The binder covers a mostly helical face of the archaeal cell division protein ZapA: a hydrophobic patch ringed by polar and charged side chains, with the acidic C-terminal tail at one edge. It is an antibody Fv, with heavy chain (HC) and light chain (LC) residues numbered sequentially along each chain rather than by an antibody scheme. Every structure and outcome here is a computed prediction, untested by experiment.

Target sequence: MEIQIKMVSAASEVFNYKKKNPIAIHEEIFQHVSDHIKEQRIRDGHIKLAMIAAAGKAFEIANKNPDLSEKEQLKQFVDHIPEILASIEED

Starting design: VH: EVQLVESGAEVKKPGSSVKVSCMASGGSKSFRWYSWVRQAPGQGLEWMGGIFIFISPTNYAQKFQGRVTITADASTSTVYMELSSLRSEDTAVYYCARGKPYFSDDGVYYGLDVWGQGTTVTVSS VL: QSALTQPASLSGSPGQSITISCSGSSSVIGGDSAVSWYQQHPGKAPKLIIYDDSKRPSGVSDRLSGSKSGTTASLTISGLQAEDEADYYCSSNRLGAPEVFGGGTKLTVL

The predicted pose of the binder on its target:
């Protein structure tokens, strides 16, 4: 599904950014993913929100597991996709 | 449609702590940024810190670093703010507020579009 | 260090237009920021009236408009009415960063 692919893409951007910038703060992570969204010309608001929520979860995973490889971090991230999708539904 | 329901007014002594709760009605799990904003009598709005209810990272205003703790319980859709070592200057109305992320040409932002009614905390001897 | 400056008070007569300014350094209110405005009536919680410099939330009167030029944001209220008498705050933020509020402007409608 397109939305899940975009969420994984956002998480990968975060893991790569965090490895290159170990002291990054969450503001930098959200802005980095916002830049990625613009570069990819993603316009669907629901997909964009999913990518920002995915960025936040990925940042949490990276901070709690700094020694894991990106592949291992992504594996953990995938387990959270249903939870993230539920969190971006309207109230 | 969503309402933020804050806990009741508190009267505290100097040196004690207060913990204010903020529950999103209907058990909302929507991805939103929550801010705590206080207002002393006759004064302006002062941002204290914020949290995503779903994701653990918090951000605090430098003025409150070391005295404020903001937490969330996703199962009850509730955000908490605890302020320790209270002084008379901490007498204020404490608001919780939330905002949905939105995108602009140059970044990602929010506006606080849902506010609680405020919790009055009075610190007196 | 950096802050948002608003006039402490302003007044106007019913039917007039009034503009509330909000200015700061480029690090606080520059091109990489978004300005929100909040209206607060006595005893009430603030209400978001403008976001993203100029956009109105649903249910907010089109008599209220926002703009930003350089490092100054402006809230304009046209056709002043008694219910516009309130405190007004600008704010600037980015997702994940500390939020900055202006000092507030008390608007009196005479």
């Amino acid at each position: 599904m397109e939305i899940q692919i975009k969420m994984v893409s956002a998480a990968s951007e975060v893991f790569n950014y965090k490895k290159k910038n170990p002291i990054a703060i969450h503001e930098e992570i959200f802005q980095h993913v916002s830049d990625h969204i613009k570069e990819q010309r993603i316009r669907d608001g629901h997909i964009k929100l999913a990518m920002i929520a995915a960025a936040g979860k990925a940042f949490e995973i990276a901070n709690k597991n700094p020694d894991l490889s990106e592949k291992e971090q992504l594996k953990q991230f995938v387990d959270h996709i249903p939870e993230i999708l539920a969190s971006i539904e309207e109230d | 449609e969503v309402q933020l329901v804050e806990s009741g007014a508190e009267v505290k002594k100097p040196g004690s702590s207060v913990k204010v709760s903020c529950m999103a009605s209907g058990g909302s799990k929507s991805f939103r940024w929550y801010s705590w904003v206080r207002q002393a009598p006759g004064q302006g709005l002062e941002w204290m810190g914020g949290i995503f209810i779903f994701i653990s990272p918090t951000n605090y205003a430098q003025k409150f670093q070391g005295r404020v703790t903001i937490t969330a319980d996703a199962s009850t859709s509730t955000v908490y703010m605890e302020l320790s070592s209270l002084r008379s200057e901490d007498t204020a109305v404490y608001y919780c507020a939330r905002g949905k992320p939105y995108f602009s040409d140059d970044g990602v932002y929010y506006g606080l579009d849902v506010w609680g009614q405020g919790t009055t905390v009075t610190v007196s001897s | 260090q950096s802050a948002l400056t608003q006039p402490a008070s302003l007044s106007g007569s019913p039917g007039q237009s009034i503009t509330i300014s909000c200015s700061g350094s480029s690090s606080v209110i520059g091109g990489d920021s978004a300005v929100s405005w909040y209206q607060q009536h006595p005893g009430k919680a603030p209400k978001l009236i403008i976001y993203d410099d100029s956009k109105r939330p649903s249910g907010v009167s089109d008599r209220l408009s926002g703009s930003k030029s350089g490092t100054t944001a402006s809230l304009t209220i046209s056709g002043l009415q008694a219910e516009d008498e309130a405190d007004y705050y600008c704010s600037s933020n980015r997702l994940g960063a500390p939020e900055v509020f202006g000092g507030g402007t008390k608007l009196t409608v005479l």

At the start, HC F31, F103 and V108 cover the hydrophobic patch around target F30, L49 and I52. HC R32 and K100 form salt bridges with target E90 in the tail, while CDR-H2 reaches target E60 and CDR-L3 meets target E27 and Q31. Each variant makes a swap in the working design, the best one so far, and is compared with it.

The predicted binding call for HC S56N is a loss. In CDR-H2, serine hydrogen bonds to target E60 through both its side chain and its backbone. Asparagine holds no lasting contact, and HC V108 and LC R94 each lose an interaction with target Q31. The short hydroxyl probably meets the carboxylate at a distance the longer amide cannot match.

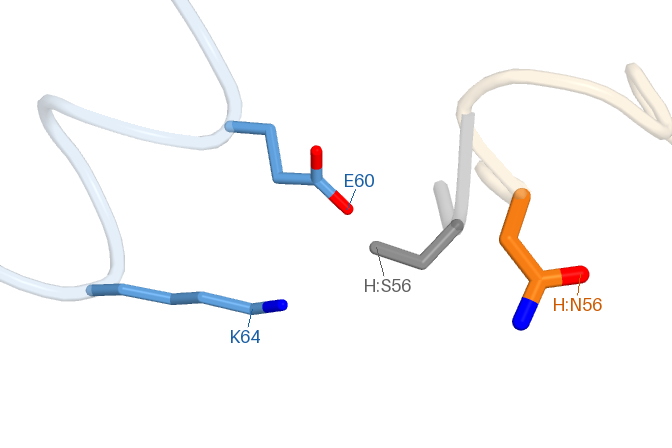
HC S56N near target E60 and K64, with the old side chain in gray, the new one in orange and target residues in blue. In every panel, a dashed line is a polar contact in that particular model; the description keeps to bonds found in a majority of the models.

HC V108H, placed in the working design, shifts predicted binding sharply for the worse. This CDR-H3 valine rests against target F30, S34 and I52, and its backbone hydrogen bonds to target Q31. With histidine, the complex cannot be modelled reliably, so there are no new contacts to read. A larger, polar ring may fit poorly between the hydrophobic side chains.

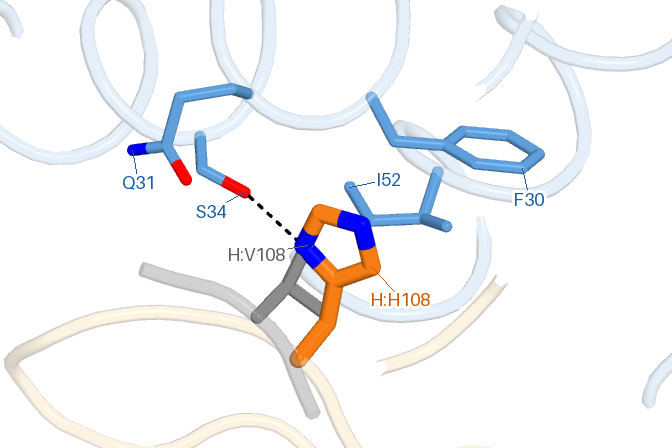
HC V108H with target F30, Q31, S34 and I52.

Given LC R94N, the variant is expected to fall short of the working design in binding. The CDR-L3 arginine forms a salt bridge with target E27 and both lies against and hydrogen bonds to target Q31. Asparagine, shorter and neutral, keeps none of this, which likely explains the loss. Contacts at the tail also rearrange, with HC K29 gaining target E89 and HC R32 releasing target E90.

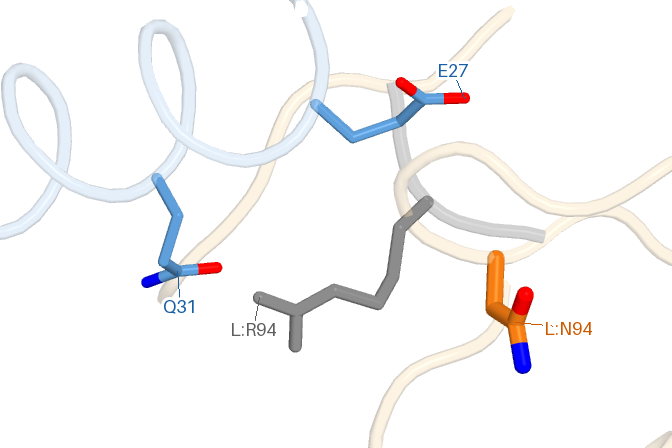
LC R94N with target E27 and Q31.

Swapping in HC G107Q is predicted to leave a weaker binder. The CDR-H3 glycine only grazes target Q31 and S34, whereas glutamine hydrogen bonds to Q31. Elsewhere, HC S28 lets go of target D91, HC P101 slips from target L49, and HC R32 trades its salt bridge for bonds to the target backbone. The new hydrogen bond may not repay the loss of glycine's conformational freedom.

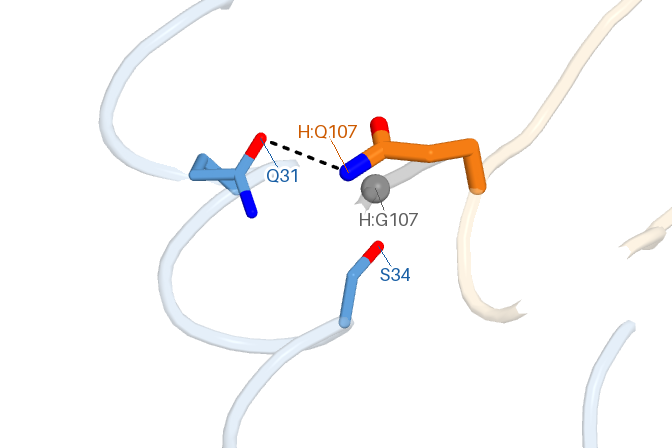
HC G107Q with target Q31 and S34.

The computed binding call for HC F103V is a gain, and the swap joins the working design. At this CDR-H3 position, valine touches target I37, K48 and I52 just as phenylalanine does, so a compact side chain may simply let the loop seat more comfortably. HC K29 gains a salt bridge with target E89 and HC F31 reaches target S87, while HC R32 loses target E90. The same shifts accompany LC R94N, however, so they cannot by themselves explain the gain.

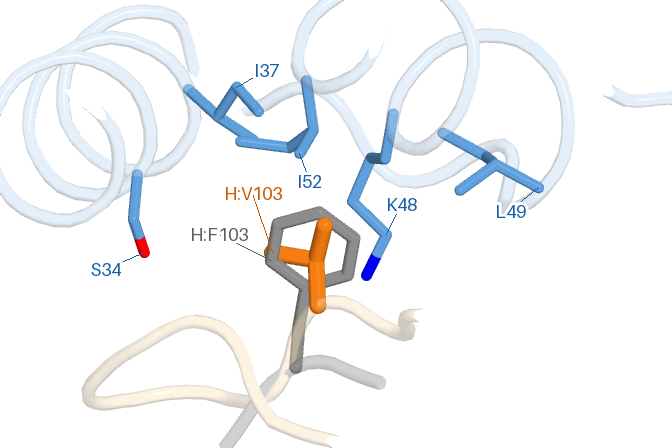
HC F103V with target S34, I37, K48, L49 and I52.

HC V108H, placed in this updated working design, again moves predicted binding strongly in the unfavorable direction. Histidine hydrogen bonds to target S34 but gives up valine's contacts with target F30 and I52. Farther off, HC F31 loses its backbone bond to target S87 and its contact with target I88. The polar bond appears to be a poor trade for a close hydrophobic fit.

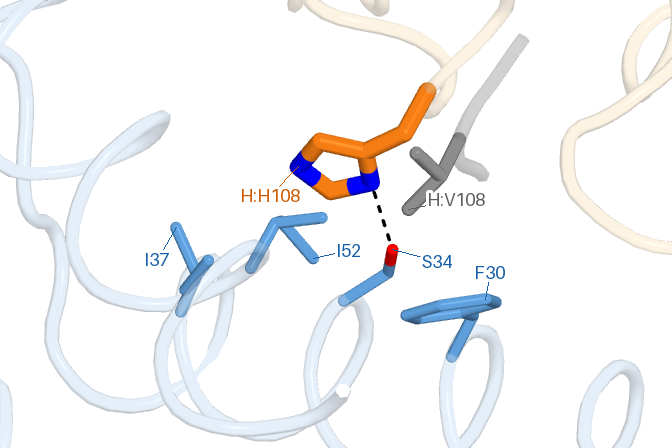
HC V108H with target F30, S34, I37 and I52.

Given HC K29F, the variant is expected to bind far less well than the working design. The CDR-H1 lysine lies along target E89 and pairs with its charge. The phenylalanine variant yields no trustworthy placement on the target. Plausibly, an uncharged aromatic ring has little to offer such an acidic tail.

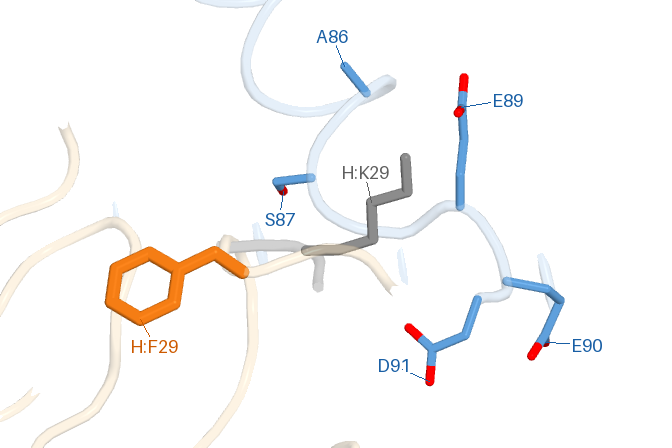
HC K29F, overlaid on the working design's pose, with target S87, E89, E90 and D91.

Swapping in HC W33E gives a weaker binder in the prediction. Neither tryptophan nor glutamate at this CDR-H1 position stays in contact with the target, so the effect is presumably indirect. HC K29 loses target E89 and HC F31 loses target I88, although HC F31 gains target F30 and HC I55 gains target K57. The tryptophan may support the loop's shape, or the added negative charge may be unwelcome on a loop that faces the tail.

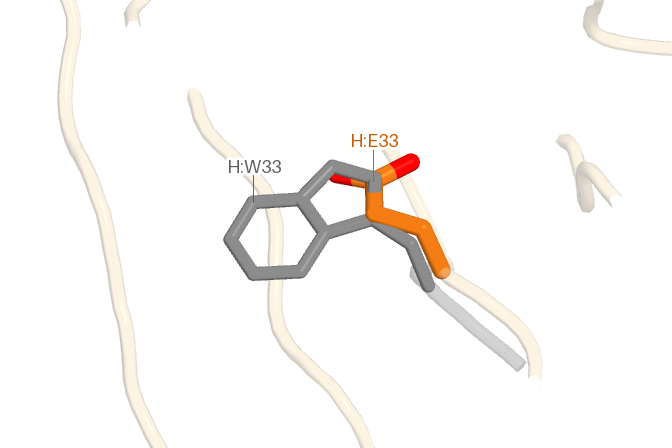
HC W33E, with no target residue close enough to be drawn.

The modelled binding call for HC V108M is a large loss. Methionine keeps valine's contacts with target F30 and I52, but LC L95 is no longer against target F30. Because a nonpolar replacement suffers as histidine does, the likely issue is size and shape: a longer side chain may crowd a spot that the small, branched valine already fills.

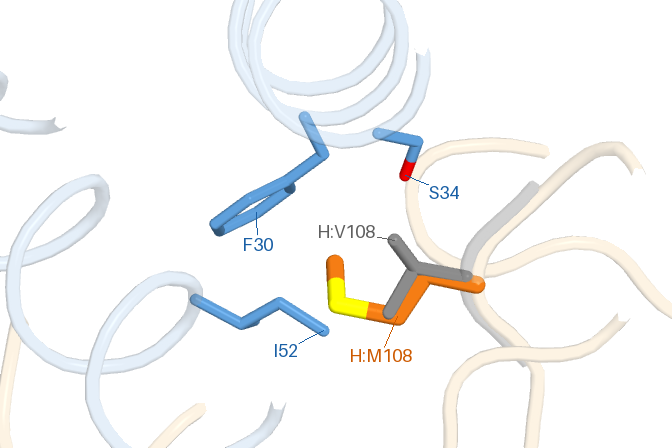
HC V108M with target F30, S34 and I52.

LC L95Y, placed in the working design, shifts predicted binding unfavorably. The CDR-L3 leucine sits against target F30. Tyrosine keeps that contact, extends to target H26 and E27, and hydrogen bonds to H26, while the HC V103 backbone gains a bond to target K48. These contacts do not explain the loss, and they show that a broader footprint need not be a better one.

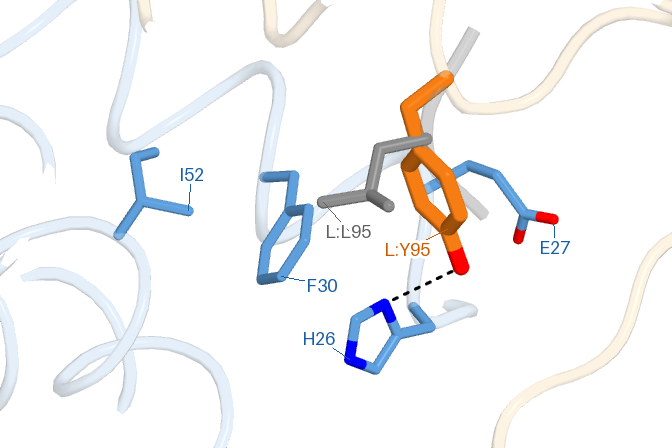
LC L95Y with target H26, E27, F30 and I52.

Given HC P101L, the variant is expected to trail the working design in binding by a wide margin. The CDR-H3 proline only brushes target L49, and with leucine the arrangement of the complex is too uncertain to interpret. Proline restricts the backbone, so its value may lie in shaping the loop that carries HC V103 and V108.

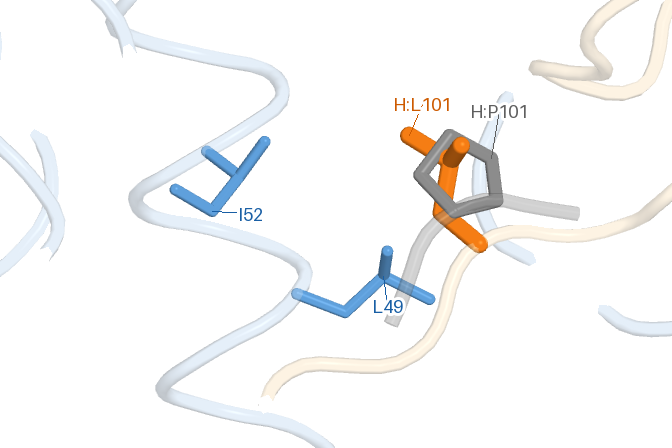
HC P101L with target L49 and I52.

Swapping in LC A97Y is expected to weaken binding. The CDR-L3 alanine tucks against target E27, while tyrosine makes only glancing contact with target Q31. The salt bridges from LC R94 to target E27 and from HC K29 to target E89 both go, as does the contact of HC V108 with target F30. The bulky ring seems to unsettle interactions well beyond its own position.

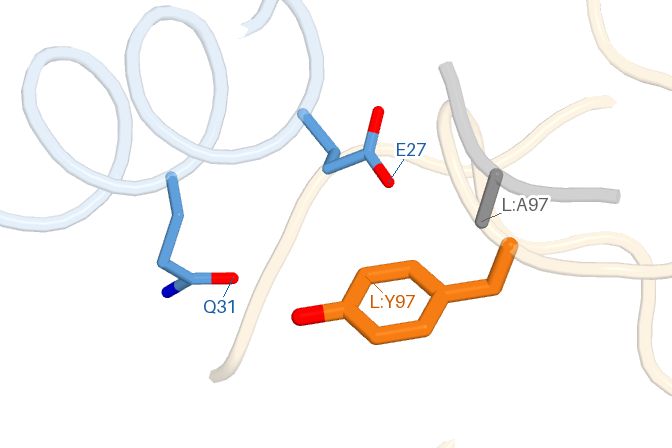
LC A97Y with target E27 and Q31.

The predicted binding call for HC R32L is a heavy loss. In the working design, this CDR-H1 arginine hydrogen bonds to the backbone of target S87 and E89 and forms a salt bridge with target D91. Leucine can do neither and holds no contact. HC K29 and the framework residue HC V2 also release the tail, which suggests that the arginine positions it for its neighbors.

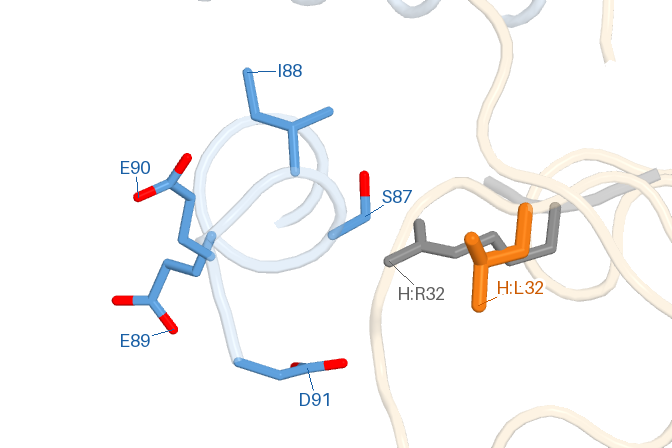
HC R32L with target S87, E89, E90 and D91.

HC P57I, placed in the working design, shifts predicted binding favorably and is carried forward. The CDR-H2 proline touches target H26. Isoleucine keeps that contact and also reaches target F30, and HC K29 picks up contact with target E90. A nonpolar side chain with more reach probably covers this edge of the hydrophobic patch better, though freeing the backbone from proline could also contribute.

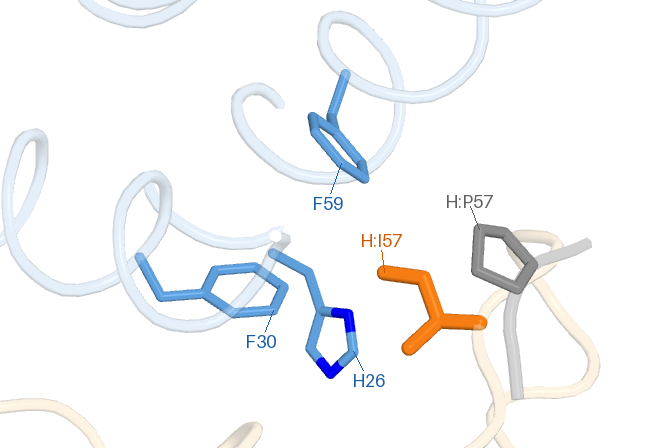
HC P57I with target H26, F30 and F59.

Given HC P101L on top of HC F103V+P57I, the variant is again expected to fall far short of the working design in binding. Leucine skims target L49 and I52, little more than proline does with L49, and the LC G96 backbone loses its hydrogen bond to target H26. Such small contact changes hardly account for the drop, which fits the idea that proline matters for loop shape.

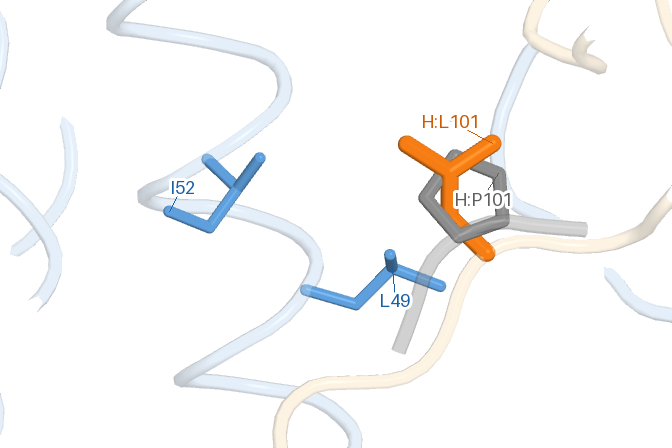
HC P101L with target L49 and I52.

Swapping HC V108H into the same background is predicted to leave a weaker binder, though the penalty is smaller than before. Histidine now retains target F30 and hydrogen bonds to target S34, but still lacks valine's contact with target I52. Keeping F30 may soften the loss, yet the compact valine still appears to fit better.

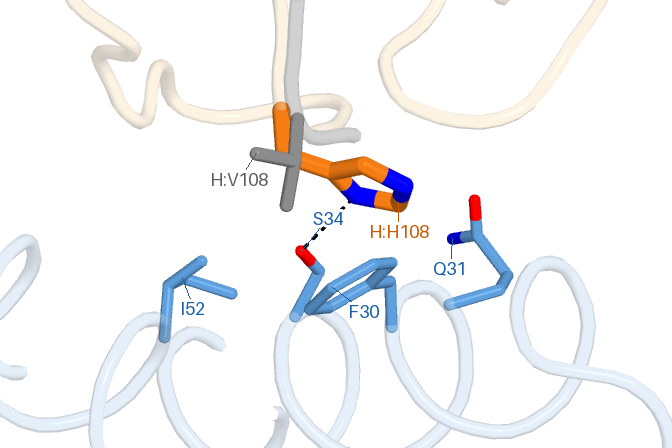
HC V108H with target F30, Q31, S34 and I52.

The computed binding call for HC F54L is a loss. The CDR-H2 phenylalanine spreads across target K57, E83, I84 and S87, whereas leucine touches only E83. HC K29 also loses its contact with target E90. A broad, flat ring seems necessary to span these helical residues, and hydrophobic character alone does not replace it.

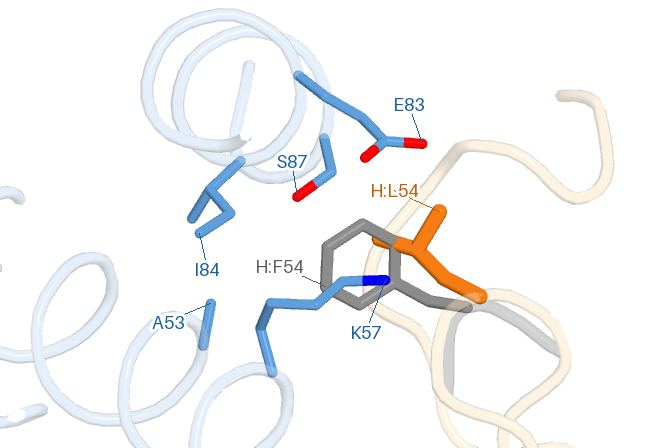
HC F54L with target K57, E83, I84 and S87.

HC I57M, placed in the working design, moves predicted binding in the favorable direction and is kept. Methionine lies against target H26 and F30, as isoleucine does, while HC F52 loses contact with F30 and LC G96 loses its backbone bond to H26. The contacts do not explain the gain, but a flexible, unbranched side chain may adapt better to the two rings.

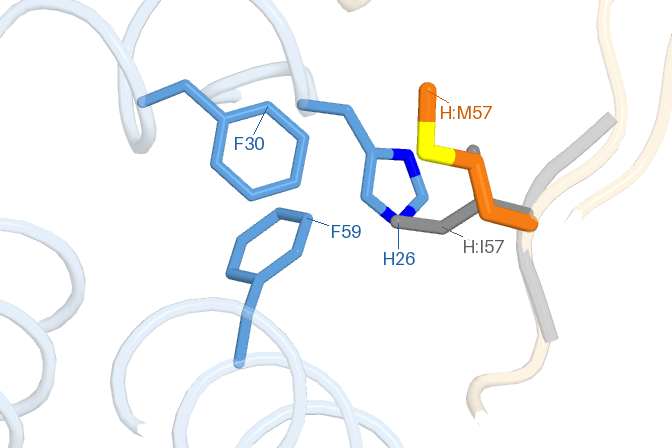
HC I57M with target H26, F30 and F59.

The best design overall is HC P57M+F103V, with position 57 changed by way of isoleucine. It is predicted to bind far better than the starting design, and its interface is modelled with confidence.

Final design: VH: EVQLVESGAEVKKPGSSVKVSCMASGGSKSFRWYSWVRQAPGQGLEWMGGIFIFISMTNYAQKFQGRVTITADASTSTVYMELSSLRSEDTAVYYCARGKPYVSDDGVYYGLDVWGQGTTVTVSS VL: QSALTQPASLSGSPGQSITISCSGSSSVIGGDSAVSWYQQHPGKAPKLIIYDDSKRPSGVSDRLSGSKSGTTASLTISGLQAEDEADYYCSSNRLGAPEVFGGGTKLTVL

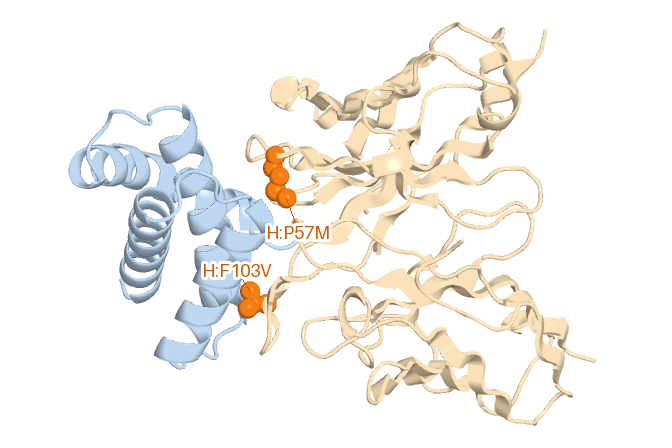
The whole final complex, with the target in pale blue, the binder in pale orange and the side chains that differ from the start as orange spheres.

On this target, the predictions favor nonpolar side chains sized to their sites. The patch around target F30 and I52 takes compact valines at HC 103 and 108 and leucine at LC 95, with methionine at HC 57 reaching target H26 and F30. An aromatic ring is favored at HC 54, across target K57, E83, I84 and S87. HC F31 also spans much of the hydrophobic surface, although no variant tests it.

Around the edge, the predictions favor positive charge opposite the target's acids: HC K29 and R32 at the tail, where the untested HC R98 and K100 also form salt bridges, and LC R94 at target E27. Target E60 is better served by serine than by asparagine at HC 56.

The swaps to avoid, by these predictions, are those that remove the positive charges, add bulk at HC 107, HC 108, LC 95 or LC 97, or replace HC P101 or W33, which seem to support the loops while making little or no contact themselves. A new hydrogen bond is not enough reason to enlarge a side chain that already fits.